# Fitting a nanobody to a histidine phosphatase family protein

How do you grip a surface where greasy side chains sit beside charged ones, and helices give way to loops? Burying hydrocarbon pays, but burying a polar group without a partner costs. That is the problem posed by our target, a histidine phosphatase family protein from Rhodospirillales. Every structure and outcome here comes from prediction, and none from experiment.

The target: MIPPIPFHFVRHGETDWNKTGRMQGRRDIALNATGEAQAEKLRPHIGGHGFRTIAASPLSRARRTAEILNRDLKLPLHLFDELQEFDVGPYEGSEARDWFLDWRLGQPVAGVESFADFATRIRSAMQQVLALPGPVLVVAHGGVVWALEHLMGLPVETDLANTTLAHFRPTPDTAPRWRIDVLETRA

The starting nanobody: QVQLQESGGGLVQAGGSLRLSCAVSGSILSLSNMDWYRQAPGKQRELVASLFFLGFTDYADSVKGRFTITRDNAKNTVYLQMNSLKPEDTAVYYCHALRGSLRGLGGAEEYWGQGTQVTVSS

Here is the predicted structure of the unmutated complex.
Amino acid sequence: MIPPIPFHFVRHGETDWNKTGRMQGRRDIALNATGEAQAEKLRPHIGGHGFRTIAASPLSRARRTAEILNRDLKLPLHLFDELQEFDVGPYEGSEARDWFLDWRLGQPVAGVESFADFATRIRSAMQQVLALPGPVLVVAHGGVVWALEHLMGLPVETDLANTTLAHFRPTPDTAPRWRIDVLETRA
Amino acid sequence: QVQLQESGGGLVQAGGSLRLSCAVSGSILSLSNMDWYRQAPGKQRELVASLFFLGFTDYADSVKGRFTITRDNAKNTVYLQMNSLKPEDTAVYYCHALRGSLRGLGGAEEYWGQGTQVTVSS
């Protein structure tokens, strides 16, 4: 499963499609000016965690967020194709989200990457990411948090805001065996 | 409406095997994460095994390789196969379900069984 190694996670900064509520999936929509400013505001708060490696989705919104956060730290930055957002298929650019609820419960949606397949590739990616020198900062997408929650046996419920820092830590002596702490971010 | 009923506990000698069953009333098993927990006298309740509704499994280190969680959706039942039992496995075993009820609509639904005693004698 997910190796019991703590890590931090940042959802990429805002894009124009975030601002208008349009689903992006695998479409490579860049950060907007707000998204770049969000990453710049977070940047001075990243250094206190002792990160040794950054792992990111290759989609430009995540990669650029990671590059901004890494500007002064100059850590190794590794891109993982399998950290990309779930493929929303025919819903790219759409605002229609009424299927999200059923989809997160594992029900198929035509043309959309299944939650099971998405979680499977996120698990594979995290096994590689957590083999890197840690502590690791992961920069990726909102759907990746849902996959992580499922893989950790947590309720699939966190809607992480853009450029918000979260701390994922194993709690091997308790139930559930993982905890997510959403940390302060600058709006 | 949802109830969890454990069965299959009892006394067994060290090195023996036992299979616990958790009968789930209601038609939610295929959409729930299912867990087995245990609590020994004077200890905190601990997670033993998980079966996530997408099919992934996870185990406590103390039982890995000895215990196997499975489910039968047609029978609405989850099983814990416990092999190579040790006196340290003596505990009350609880079935637990976490249903993702969606989350823009409210919190997760959590259910516990009443427990079944497993005693491993040496």
């Amino acid at each position: 499963m997910i190796p019991p190694i703590p890590f931090h996670f940042v959802r990429h900064g805002e894009t124009d499609w975030n601002k208008t509520g349009r689903m992006q999936g695998r479409r490579d929509i860049a950060l907007n000016a707000t998204g770049e400013a969000q990453a710049e505001k977070l940047r001075p708060h990243i250094g206190g965690h002792g990160f040794r490696t950054i792992a990111a989705s290759p989609l430009s919104r995540a990669r650029r967020t990671a590059e901004i956060l890494n500007r002064d730290l100059k850590l190794p930055l590794h891109l993982f194709d399998e950290l990309q957002e779930f493929d929303v298929g025919p819903y790219e650019g759409s605002e229609a989200r009424d299927w999200f609820l059923d989809w997160r419960l594992g029900q198929p949606v035509a043309g959309v990457e299944s939650f099971a397949d998405f979680a499977t590739r996120i698990r594979s990616a995290m096994q590689q990411v957590l083999a890197l020198p840690g502590p690791v900062l992961v920069v990726a997408h909102g759907g990746v948090v849902w996959a992580l929650e499922h893989l950790m046996g947590l309720p699939v419920e966190t809607d992480l805001a853009n450029t918000t820092l979260a701390h994922f830590r194993p709690t091997p002596d308790t139930a559930p065996r993982w905890r997510i702490d959403v940390l302060e971010t600058r709006a | 409406q949802v109830q969890l009923q454990e069965s299959g506990g009892g006394l067994v000698q060290a090195g023996g095997s036992l299979r616990l069953s958790c009968a789930v009333s209601g038609s939610i098993l295929s959409l729930s994460n299912m867990d087995w927990y245990r609590q020994a006298p004077g200890k905190q309740r601990e997670l033993v095994a998980s079966l996530f509704f997408l099919g992934f499994t996870d185990y406590a280190d103390s039982v890995k390789g000895r215990f196997t969680i499975t489910r039968d959706n047609a029978k609405n039942t989850v099983y814990l196969q416990m092999n190579s039992l040790k006196p340290e496995d003596t505990a009350v075993y609880y079935c637990h379900a976490l249903r993702g009820s969606l989350r823009g609509l409210g919190g997760a639904e959590e259910y516990w069984g009443q427990g079944t005693q497993v005693t491993v004698s040496s």

We number each chain sequentially, without an antibody scheme. All swaps are in the nanobody, and target residues are marked as such. Each mutant is built on the current lead, the best design so far, and compared with it.

## Arg103→Ser/Leu105→Phe

The starting design has no reliable placement on the target, so these CDR3 residues have no known partners. The predicted effect is negative. The mutant finds no clear position either, leaving no contacts to explain the result, and we keep the starting sequence.

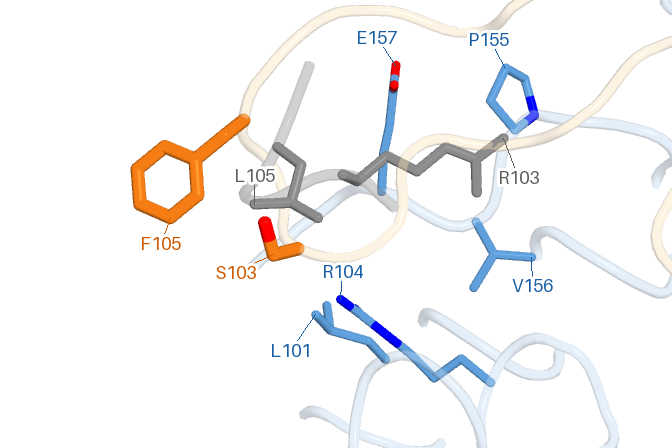
Arg103→Ser/Leu105→Phe with target Leu101, Pro155 and Glu157, showing old side chains in gray, new ones in orange and target residues in blue. In every panel, a dashed line is a polar contact in that particular model; the description keeps to bonds found in a majority of the models.

## Tyr59→Thr/Gly100→Tyr

Here we change CDR2 and CDR3, again with no established contacts. The pair is predicted to stabilize the complex greatly, and becomes the current lead.

Tyr100 lies against target Leu154 and Pro155 and hydrogen-bonds to the Leu154 backbone, while Thr59 only grazes target Arg177. Tyrosine plausibly suits this loop by offering both a flat face and a hydroxyl, though we cannot yet separate the swaps.

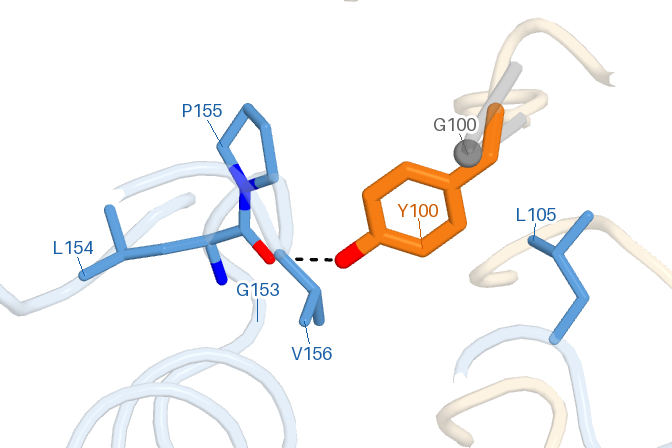
Gly100→Tyr with target Gly153, Leu154 and Pro155.

## Phe56→Ser/Asp58→Tyr

In CDR2, Phe56 rests on target Ala119, Thr120, Arg123, His150 and Leu151. Asp58 touches target Met1 and forms a salt bridge with target Arg177. Replacing both is predicted to be very harmful, and no dependable binding mode remains. Losing the ring, the charge or both could be responsible.

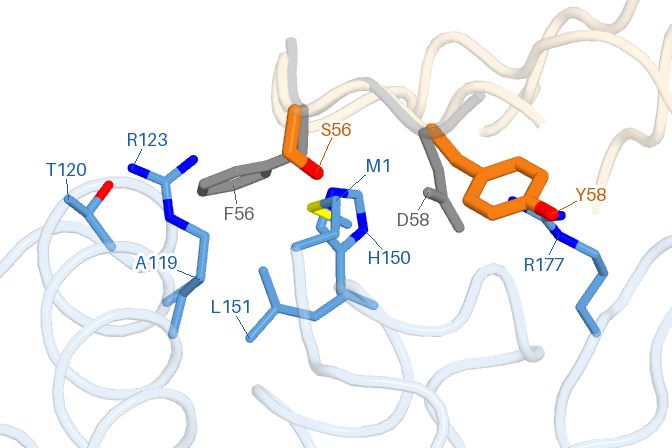
Phe56→Ser/Asp58→Tyr, laid onto the lead's pose, with target Arg123, Leu151 and Arg177.

## Asn33→Gln/Asp35→Leu/Phe52→Tyr/Tyr100→Phe

In CDR1, Asn33 and Asp35 brush target Gly153 and Ala175, respectively. Phe52 in CDR2 covers target Met1 and Leu151 through Gly153, and Tyr100 holds the neighboring loop. The predicted effect is strongly negative, with the placement now uncertain. Phe100 lacks a hydroxyl for hydrogen bonding, but any of the swaps may contribute.

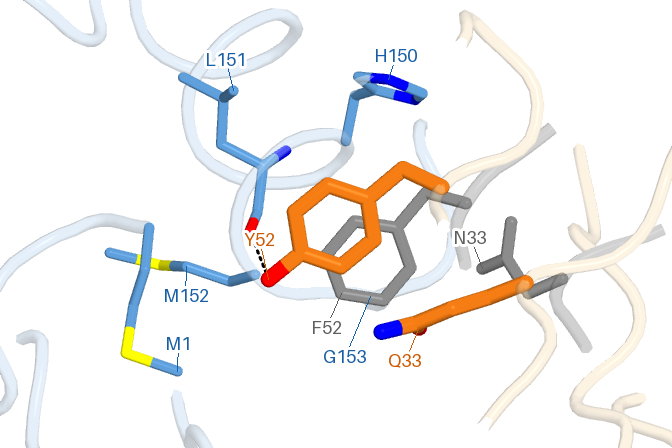
Phe52→Tyr and Asn33→Gln with target Met1, Leu151, Met152 and Gly153.

## Leu54→His/Asp58→Gln/Arg103→His/Gly104→Ile

Leu54 in CDR2 nestles against target Phe115, Ala116 and His150. Asp58 makes its salt bridge, while Arg103 and Gly104 have no lasting partners. This mutant is predicted to destabilize the complex severely, and has no settled position. A polar ring at 54 and a neutral amide at 58 are both suspects.

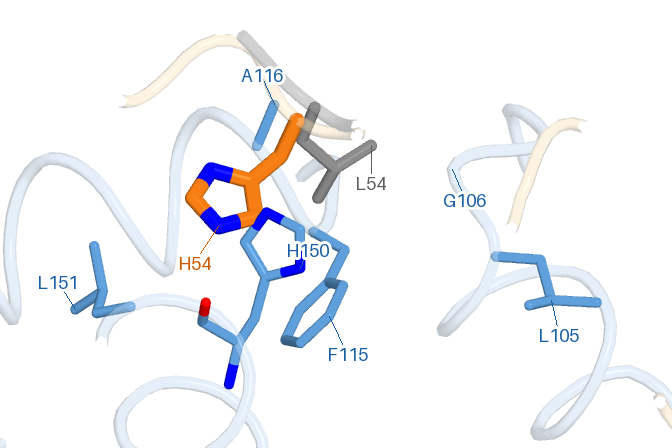
Leu54→His, laid onto the lead's pose, with target Phe115, Ala116 and His150.

## Tyr100→Arg

Now we change only the tyrosine lying on target Leu154 and Pro155. The swap is predicted to be very harmful, leaving no convincing pose. Arginine can donate hydrogen bonds too, so the loop probably needs more than that: a flexible, charged chain is a poor stand-in for tyrosine's ring.

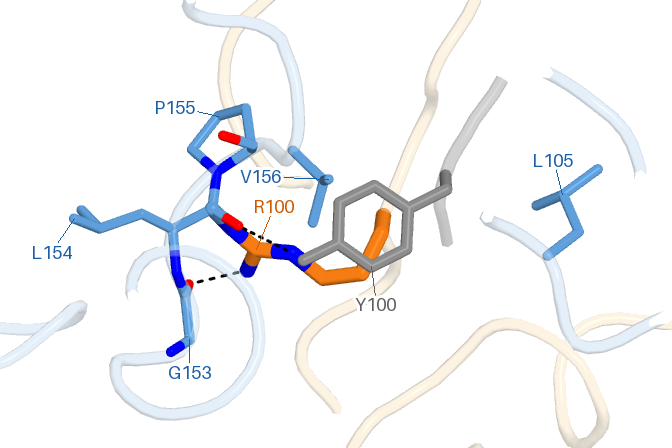
Tyr100→Arg with target Gly153, Leu154 and Pro155.

## Thr59→Tyr/Leu102→Arg/Leu105→Ala/Gly106→Ala

Thr59 grazes target Arg177. In CDR3, Leu102 touches target Leu105, the nanobody's own Leu105 has no stable partner, and Gly106 skims target Glu157. The predicted effect is positive, and we carry the whole set forward.

Arg102 forms a salt bridge with target Asp102, and Ala105 meets target Pro155. Tyr59 still only grazes, and Ala106 has no lasting contact. Elsewhere, framework Leu47 gains a backbone hydrogen bond to target Arg177 but leaves target Thr174, framework Tyr37 loses its bond to the target Ala175 backbone, and Tyr100 lifts off target Leu154. The new CDR3 contacts may outweigh these losses, but no single swap can claim the gain.

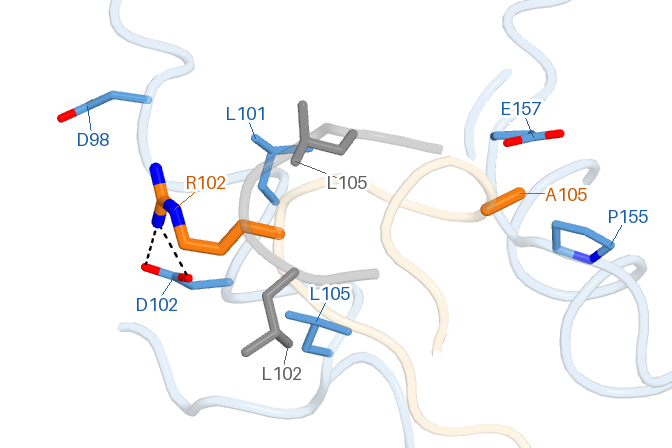
Leu102→Arg and Leu105→Ala with target Asp102, Leu105 and Pro155.

## Phe52→Thr

Phe52 now spreads across target His150 through Gly153. Threonine is predicted to be helpful, and this mutant becomes the current lead.

Thr52 touches only target His150, but hydrogen-bonds to it. Tyr37 regains its bond to target Ala175 and Tyr100 returns to target Leu154, although Leu47's bond to target Arg177 and Arg102's packing on target Asp102 disappear. A small polar side chain may let its neighbors seat better.

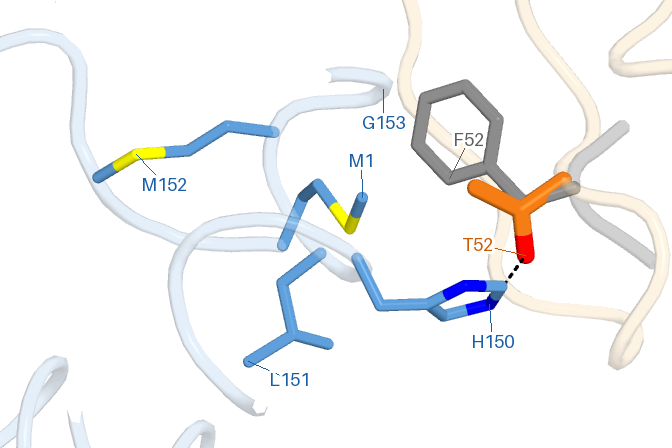
Phe52→Thr with target His150, Leu151, Met152 and Gly153.

## Leu31→Met/Leu54→Trp/Asp58→Thr/Tyr100→Pro

Leu31 in CDR1 brushes target Leu105, Leu54 meets target Phe115 and His150, and Asp58 pairs with target Arg177. Tyr100, still on its loop, now bonds to the target Gly153 backbone. The predicted effect is sharply negative, and the placement becomes unreliable. Added bulk, lost charge and a lost aromatic ring are all possible causes.

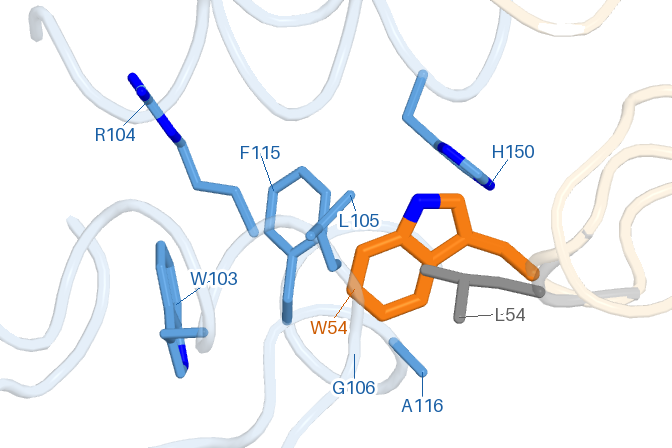
Leu54→Trp, laid onto the lead's pose, with target Phe115, Ala116 and His150.

## Phe56→Tyr/Ala105→Ile

Phe56 sits on the helical patch around target Ala119 and Leu151. Ala105 touches target Pro155, and its backbone hydrogen-bonds to target Glu157. Enlarging both is predicted to destabilize the complex badly, with no clear pose left. Either spot may lack room for extra atoms.

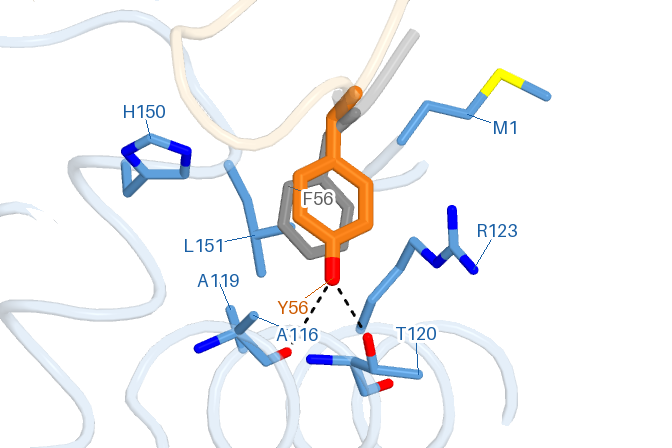
Phe56→Tyr with target Ala119, Thr120, Arg123 and Leu151.

## Leu54→Phe/Leu98→Phe

Leu54 contacts target Phe115 and His150, while Leu98 in CDR3 just reaches target Pro176. The pair is predicted to be very harmful.

Yet Phe54 adds target Arg104, Leu105, Gly106 and Ala116 to its partners, and Phe98 meets target Pro155. Tyr100 gains contacts too, but Tyr37's hydrogen bond and Leu47's packing at target Ala175 are lost. The larger rings may disturb how the framework sits.

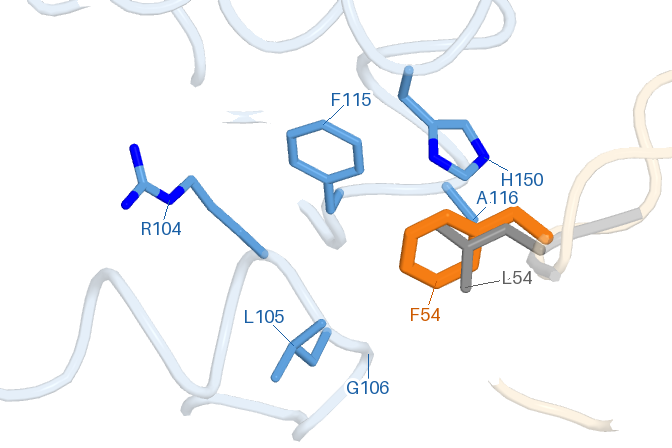
Leu54→Phe with target Arg104, Leu105, Phe115 and His150.

## Leu31→Val/Phe56→Trp/Leu98→Val/Tyr100→Lys

The leucines make only glancing contacts, whereas Phe56 covers the helical patch and Tyr100 the target loop at Pro155. The predicted effect is strongly negative, and the nanobody has no definite position. Lysine may share arginine's difficulty at 100, and tryptophan may crowd 56, but neither is tested alone.

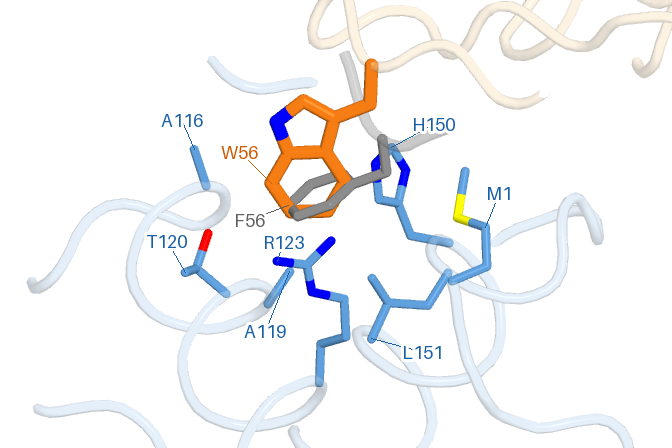
Phe56→Trp with target Ala119, Arg123, His150 and Leu151.

## Phe53→Leu

Phe53 in CDR2 leans on target Leu105 and His150. This conservative swap is predicted to destabilize the complex greatly.

Leu53 keeps both partners, so its own contacts do not explain the drop. Elsewhere some packing is gained, but Leu47 leaves target Ala175, Tyr100 leaves target Leu154, and Ala105 loses its bond to target Glu157. Perhaps the flat ring helps align the wider interface.

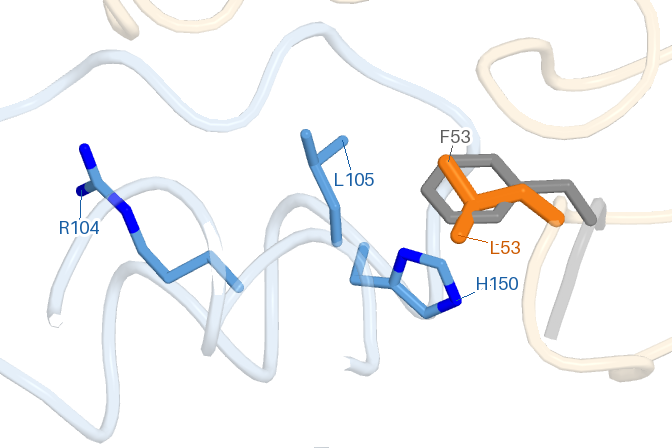
Phe53→Leu with target Arg104, Leu105 and His150.

## Leu54→Phe

We return to the leucine against target Phe115 and His150, changing it alone. The predicted effect is strongly negative.

Phe54 makes the same expanded contacts as before, and Arg102 gains packing on target Leu101. So this swap does damage without Phe98, and touching more need not mean fitting better. A site shaped for leucine would be consistent with the histidine and tryptophan mutants too.

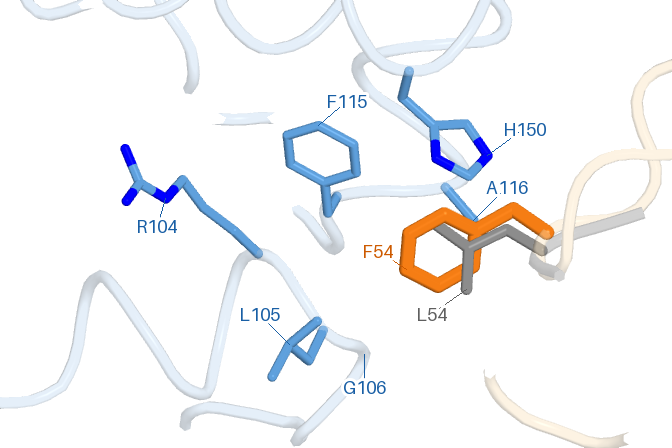
Leu54→Phe with target Gly106, Phe115, Ala116 and His150.

## Phe56→Ser/Asp58→Ile/Leu98→Ile/Arg103→Glu

Phe56 and Asp58 hold the helical patch and target Arg177, while Leu98 and Arg103 skim target Pro176 and Glu157, respectively. The combination is predicted to be very harmful.

The nanobody shifts. Ser56 retains only target Leu151, and Ile58 touches target Met152 and Arg177 without a salt bridge. Ile98 loses its contact, Glu103 still skims target Glu157, and the framework loses its hold on target Ala175. The CDR2 losses are the likeliest cause, though they are not isolated.

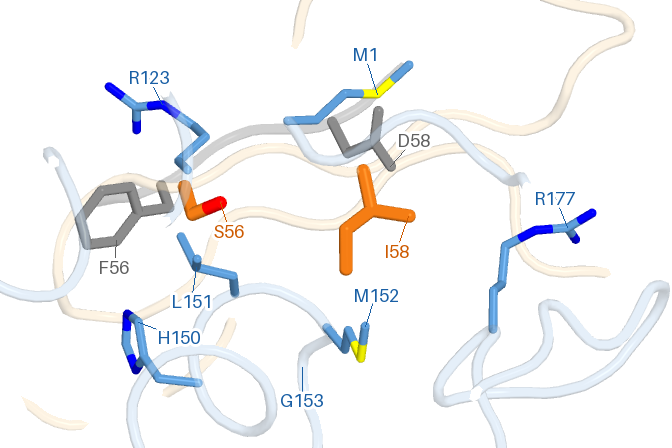
Phe56→Ser and Asp58→Ile with target Arg123, Leu151, Met152 and Arg177.

## Leu31→Met

Leu31 makes marginal contact with target Leu105. Methionine is predicted to be harmless but no real improvement. It settles more fully against that leucine, in a contact that apparently matters little, and we keep Leu31.

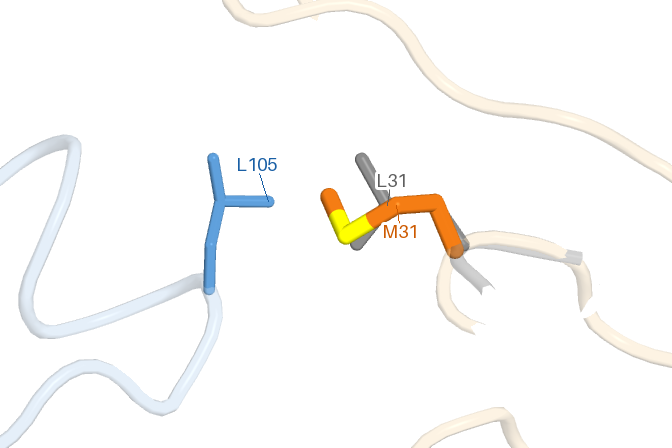
Leu31→Met with target Leu105.

## Tyr59→Phe

Tyr59 grazes target Arg177. The predicted effect of removing its hydroxyl is neutral. Phe59 grazes the same residue, suggesting the hydroxyl does little, although Ala105 slips off target Pro155. The current lead stands.

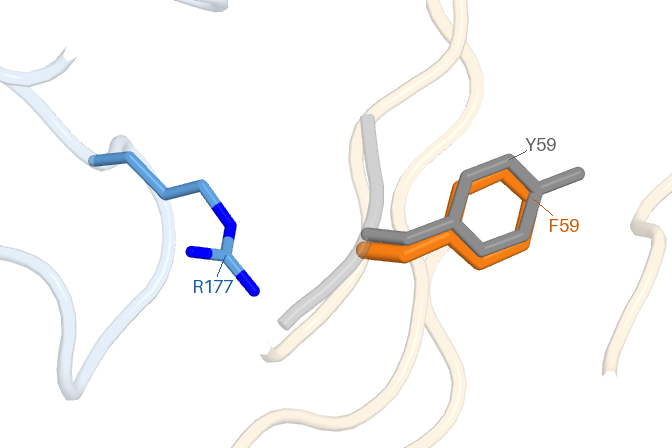
Tyr59→Phe with target Arg177.

## What this target wants

The best design carries Phe52→Thr/Gly100→Tyr/Leu102→Arg/Leu105→Ala/Gly106→Ala, with Tyr59 restored. It is predicted to be far better than the start, with a confidently modelled interface.

Its sequence: QVQLQESGGGLVQAGGSLRLSCAVSGSILSLSNMDWYRQAPGKQRELVASLTFLGFTDYADSVKGRFTITRDNAKNTVYLQMNSLKPEDTAVYYCHALRYSRRGAAGAEEYWGQGTQVTVSS

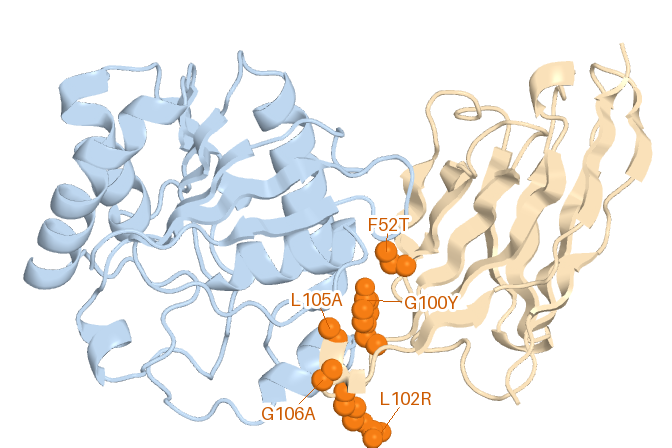
The whole complex, with the target pale blue, the nanobody pale orange and side chains that differ from the start as orange spheres.

The predictions favor a closely fitted CDR2: small, polar Thr52 bonding to target His150, aromatic Phe53 against target Leu105, and aliphatic Leu54 against target Phe115. In CDR3 they favor Tyr100, with a ring for target Leu154 and Pro155 and a hydrogen bond to that loop's backbone.

They also support keeping Phe56 on the helical patch, acidic Asp58 opposite target Arg177, and small Ala105 beside target Pro155, though these positions change only alongside others. Asn33, Tyr37 and Leu47 complete the interface with hydrogen bonds to the target's loop backbone.

Positions 31 and 59 appear to tolerate conservative swaps. The predictions argue against rings at 54, leucine at 53, positive charge at 100, and adding bulk merely to touch more of the target.